How does a small helical protein grip a surface rich in flexible methionines and other nonpolar side chains, yet interrupted by charges and exposed backbone? That is the problem posed by this site on Helicobacter HypC, a [NiFe] hydrogenase metallocenter assembly protein. All structures and binding outcomes here are computed, not measured.

Target sequence: MCLAIPSKVVALQGNVAVLETMGVQREASLDLMDEPLEVGDFVLLHVGFVVGKIDTNEALESLKLYAEMIAKMEQDA

Starting binder: SRIRRSVIEFFTEGMDEEFSRKTERLFEKVKNEGFDAAIDAVVEEASDSPEVRMRVAALAMYLIQMAMRLGGPEMAKKVKEKFLEKFSKKMQ

In silico complex, binder last:
Amino acid sequence: MCLAIPSKVVALQGNVAVLETMGVQREASLDLMDEPLEVGDFVLLHVGFVVGKIDTNEALESLKLYAEMIAKMEQDA
Amino acid sequence: SRIRRSVIEFFTEGMDEEFSRKTERLFEKVKNEGFDAAIDAVVEEASDSPEVRMRVAALAMYLIQMAMRLGGPEMAKKVKEKFLEKFSKKMQ
Repeated sequence: MCLAIPSKVVALQGNVAVLETMGVQREASLDLMDEPLEVGDFVLLHVGFVVGKIDTNEALESLKLYAEMIAKMEQDA
Repeated sequence: SRIRRSVIEFFTEGMDEEFSRKTERLFEKVKNEGFDAAIDAVVEEASDSPEVRMRVAALAMYLIQMAMRLGGPEMAKKVKEKFLEKFSKKMQ
């Protein structure tokens, strides 16, 4: 089982997606995807790859929990 | 934040084999001993080191993700809250 983080597609550039994850943008490869994506879709990011689509509400709930946890862990912010 | 940016970079640049082994052990620990035991194992690794804090955050996210899949948002929220309670005590 692998850990994958929900991310929002903000741009598509050939086989690369520009993703936004908790306010940080990263590029990820679409080489593992077998279905089309649109800007605004939520996807799972794993080790530089998009590995699937995820339901928007599930993505937002997960990201909220992650962001809350990380904010509480940050002691020198 | 520093932890947030570091965790996202970890997901983008790649997980090492040590992290993969830890997630496998945590998966088995949840199945055999439950989430409380798995949370304790993750908290035990915590230290003031920024690299260690990032890895601990990633392992905690793994447990939350597992809880979301097994029991939905309510279970995921309980795992998050329990982790933070124990993490805060360890770091005091």

Each mutant is built from and compared with the baseline, the best design so far.

Binder F11, in helix 1, rests against target L3 and I5 and shares a backbone hydrogen bond with V47, while binder A58 grazes target L3. What does F11D/A58S do?

Result: Predicted affinity falls sharply, and the baseline stands. No reliable bound structure emerges. Placing a charged aspartate against nonpolar side chains is a likely cause, though A58S may contribute.

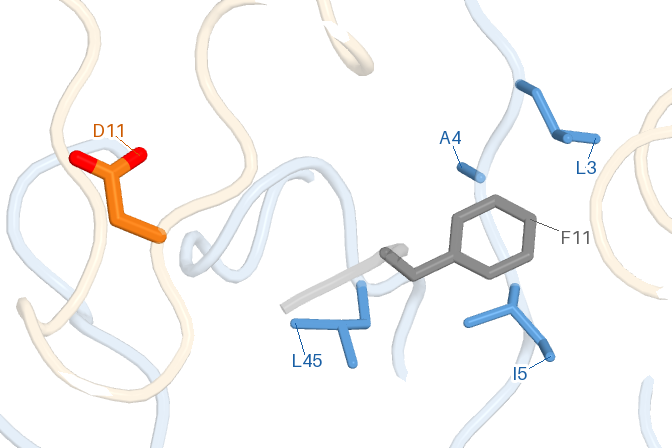
F11D overlaid on the baseline pose near target L3, A4, I5 and L45, with the old side chain gray, the new one orange and target residues blue. Dashes in these pictures mark polar contacts in a single prediction; a bond that most other predictions lack is treated as absent in the text.

Binder Q65 hydrogen-bonds to the backbone of target C2 and A4 and, like binder F11, touches target L3. How does F11L/Q65N fare?

Result: Predicted affinity is about the same, so neither mutation is kept. Leucine retains the contacts with target L3 and I5 but not the V47 bond, and the shorter asparagine loses both of its position's hydrogen bonds. The two effects may each be small, or they may cancel.

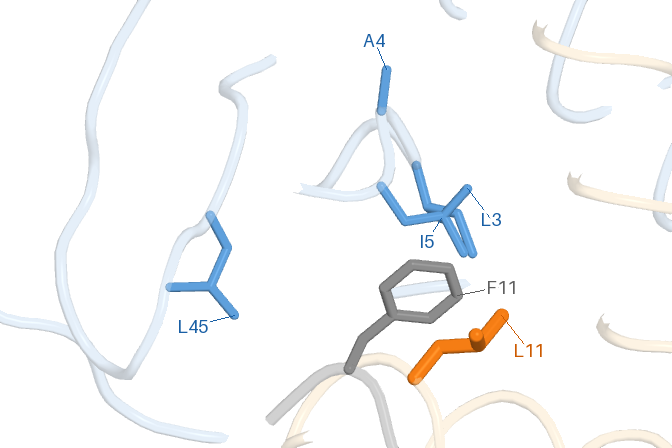
F11L beside target L3, A4, I5 and L45.

In helix 5, binder F87 lies against target M73. What follows from F87P?

Result: This mutation is predicted to weaken binding greatly and is dropped. The complex cannot be modelled with confidence. Proline removes the aromatic ring and lacks a backbone NH, so it probably disturbs both the contact and the helix.

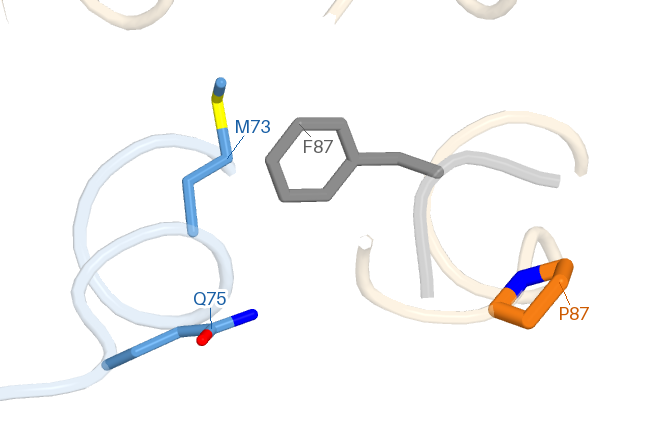
F87P overlaid on the baseline pose, with target M73 and Q75.

Binder E9 forms a salt bridge with target R26, and binder A76 only brushes target L65. What happens with E9D/A76M?

Result: Predicted affinity falls steeply, leaving the baseline in place. With no trustworthy bound arrangement, the cause is uncertain: aspartate may be too short for the salt bridge, or methionine may crowd its neighbours.

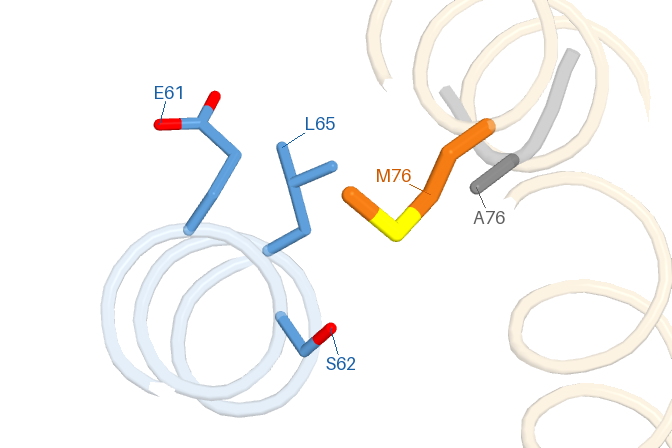
A76M near target E61, S62 and L65.

Binder R53 donates a hydrogen bond to the backbone of target M73, while binder A60 sits against target M69. How does R53T/A60W compare?

Result: The pair is predicted to diminish binding severely and is discarded. No dependable complex is found. Tryptophan may not fit where alanine does, and threonine probably cannot reach as far as arginine.

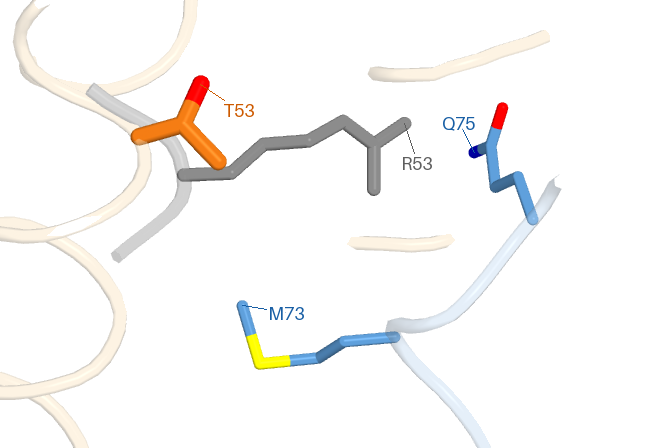
R53T overlaid on the baseline pose, with target M73 and Q75.

Binder I3 touches target I70, M73 and E74, with a backbone hydrogen bond to E74, and binder F87 also meets target M73. What is the effect of I3L/F87W?

Result: Predicted affinity rises, and this mutant becomes the baseline. Leucine preserves the isoleucine's contacts, tryptophan reaches target D76 as well as M73, and binder V7 now meets target I70. Fuller coverage of this target helix may explain the gain, though neither mutation is tested alone.

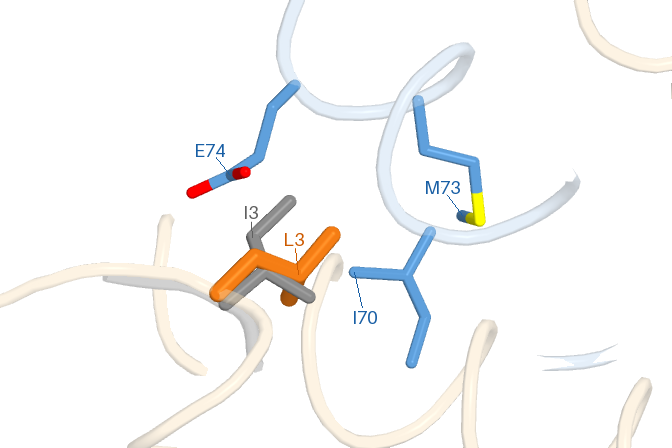
I3L with target I70, M73 and E74.

Binder M66 contacts target M1, and binder M68 lies along target E61 and S62. What does M66Y/M68L do?

Result: It is predicted to weaken binding and is not kept. Tyrosine still meets target M1, but leucine retains only S62. Elsewhere, the binder loses the E9 salt bridge, the F11 backbone bond and the F19 contact with target L3, suggesting that the less flexible replacements shift how it sits.

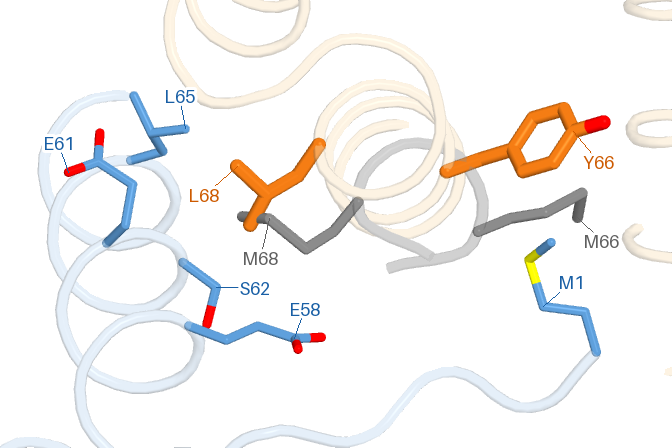
M66Y/M68L among target M1, E58, E61, S62 and L65.

Binder R2 makes glancing contact with target E74, and binder R69 leans on target M1. How does R2S/R69T fare?

Result: Predicted affinity holds roughly steady, and the baseline stays. The serine makes a backbone hydrogen bond to target E74, and the threonine still touches M1. Neither arginine's charge appears essential.

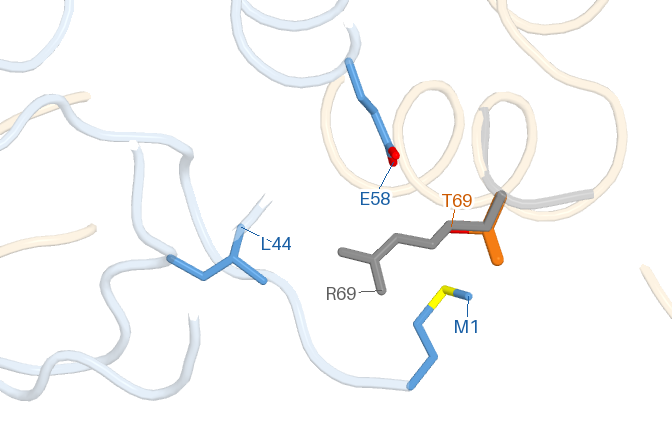
R69T with target M1, L44 and E58.

Binder M61, in helix 4, nestles among target I5, Y66 and M69. What comes of M61L?

Result: Predicted affinity falls a long way, so methionine stays. Leucine touches target Y66 and M69 but misses I5, and the polar links made by binder E9, F11 and R53 disappear. Methionine's longer, unbranched chain seems to span a gap that leucine cannot.

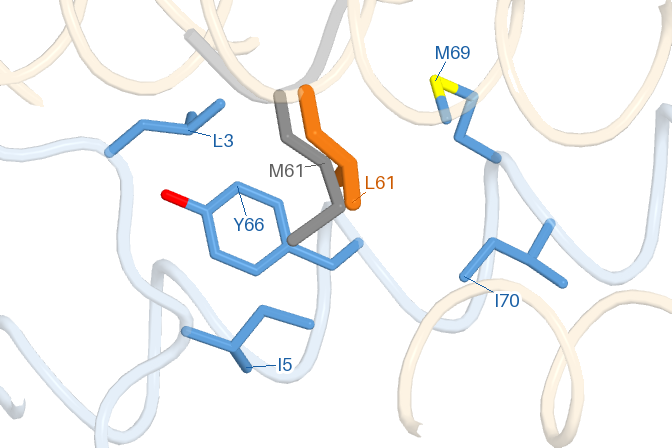
M61L among target L3, I5, Y66, M69 and I70.

Binder R4 rests on target M22 and hydrogen-bonds to its backbone, whereas binder E13 scarcely reaches target R26. What happens with R4K/E13W?

Result: The pair is predicted to leave binding much as it is, and is not adopted. Lysine reproduces both interactions with target M22, and tryptophan only skims R26, which binder I8 now contacts. The large ring apparently finds little to cover.

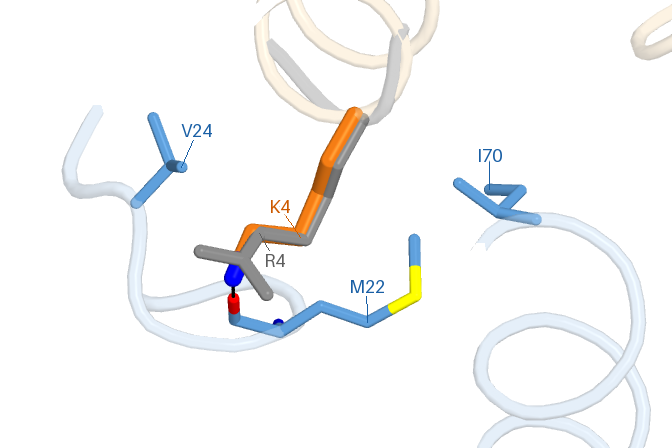
R4K beside target M22, V24 and I70.

Binder L3 contacts target I70, M73 and E74, with a backbone hydrogen bond to E74, and binder A57 touches target M73. How does L3A/A57E compare?

Result: Predicted affinity falls, and the baseline is unchanged. Alanine touches only target E74, without the bond, while glutamate keeps the M73 contact but brings its negative charge near E74. Helix 1 gains some contacts and loses others, including its salt bridge. Lost packing and charge repulsion may both contribute.

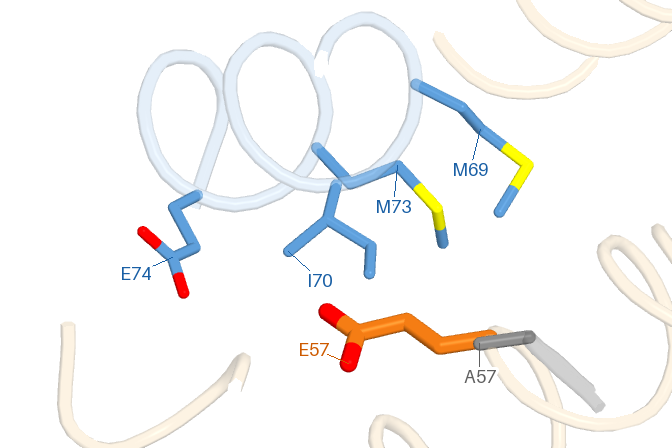
A57E near target M69, I70, M73 and E74.

Binder F11 still lies against target L3 and I5, its backbone bonded to V47. What does F11L do on its own?

Result: It is predicted to strengthen binding and joins the baseline. Leucine keeps both nonpolar contacts without the V47 bond; binder Y62 gains target C2, and binder M61 loses target M69. A smaller side chain may seat better here. Q65N may therefore offset a benefit in F11L/Q65N, although that mutant has a different baseline.

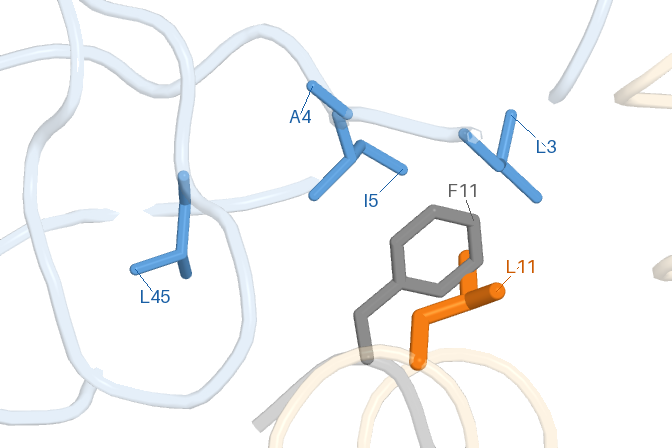
F11L with target L3, A4, I5 and L45.

Binder L11 now touches target L3 and I5, while binder S20, in helix 2, has no consistent partner on the target. What is the effect of L11V/S20F?

Result: The pair is predicted to boost binding greatly and is carried forward. Valine holds the same contacts, and phenylalanine reaches target H46. Binder R4, T12 and E13 gain packing against target I70, T21 and R26 respectively, while binder I8 loses target T21. The new aromatic contact and a resettled helix 1 could both help, but their shares cannot be separated.

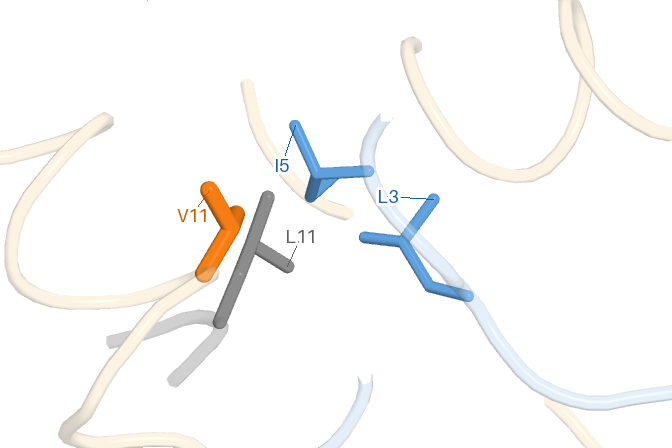
L11V against target L3 and I5.

Binder A60 meets target M69, and binder F83 covers target M69 and M73. What follows from A60F/F83P?

Result: This mutant is predicted to diminish binding and is set aside. The new phenylalanine reaches both methionines, but proline makes no lasting target contact. The relocated ring may crowd the interface, or it may fail to compensate for a distorted helix 5.

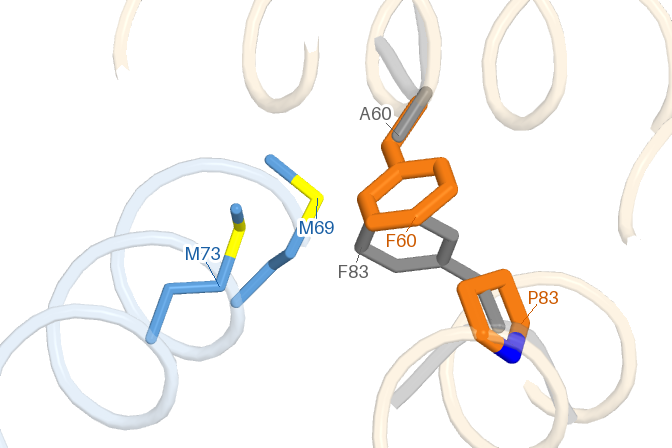
A60F/F83P with target M69 and M73.

Binder E13 now lies against target R26 and forms a salt bridge with it, while binder F83 still covers target M69 and M73. How does E13S/F83W fare?

Result: There is little change in predicted affinity, so the baseline remains. Serine hardly reaches target R26, and tryptophan keeps both methionine contacts. Binder I64 gains target M69, while binder R53 loses its hydrogen bond. Either the salt bridge is worth little or the altered packing makes up for it.

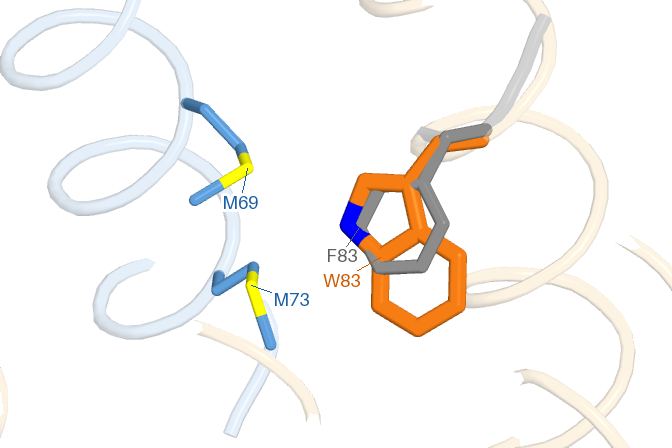
F83W beside target M69 and M73.

Binder V11 sits against target L3 and I5. What does V11W do?

Result: Predicted affinity falls sharply, and valine is retained. Tryptophan adds contacts with target A4 and Y66, but helix 1 rearranges its contacts and binder Y62 loses a hydrogen bond to the backbone of target M1. The ring is probably too bulky: touching more residues need not mean fitting better.

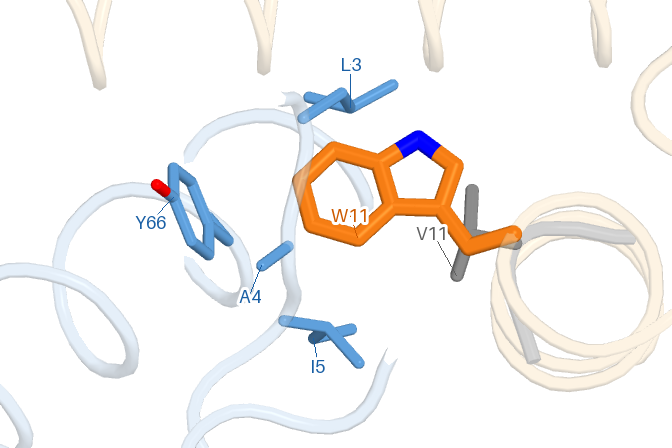
V11W among target L3, A4, I5 and Y66.

The best design overall carries I3L/F11V/S20F/F87W relative to the start. Its predicted affinity is far higher, and its interface is modelled with confidence.

Final binder: SRLRRSVIEFVTEGMDEEFFRKTERLFEKVKNEGFDAAIDAVVEEASDSPEVRMRVAALAMYLIQMAMRLGGPEMAKKVKEKFLEKWSKKMQ

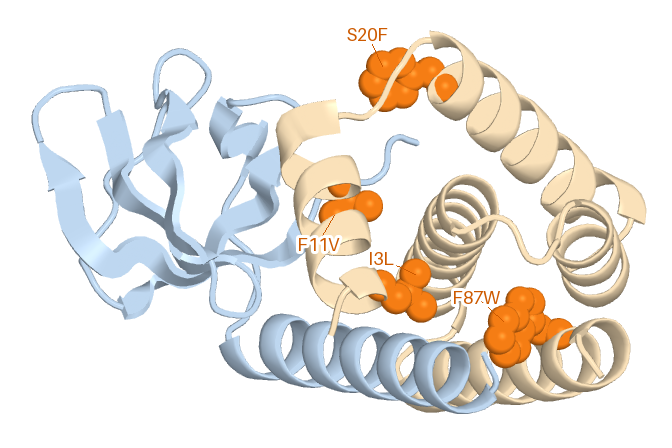
The final complex, with the target pale blue, the binder pale orange and side chains that differ from the start as orange spheres.

Against this target, the predictions favor nonpolar side chains of well-matched size. Facing target L3 and I5, binder position 11 does best with valine or leucine, and position 61 prefers methionine to leucine. Along the target helix bearing M69, I70 and M73, the favored binder has leucine at 3, alanines at 57 and 60, and aromatic rings at 83 and 87. Phenylalanine at 20 extends the interface to target H46, though it is tested only alongside L11V.

Around this packing, binder R4, R53, Y62 and Q65 hydrogen-bond to the target backbone, while positions 2, 4, 13 and 69 appear to tolerate substitution. The predictions argue against tryptophan at binder position 11 and proline in helix 5. Less certainly, because the evidence comes from paired mutations, they also disfavor a negative charge at 11 or 57, bulk at 60 or 76, shorter side chains at 3 or 9, and replacing the methionines at 66 and 68.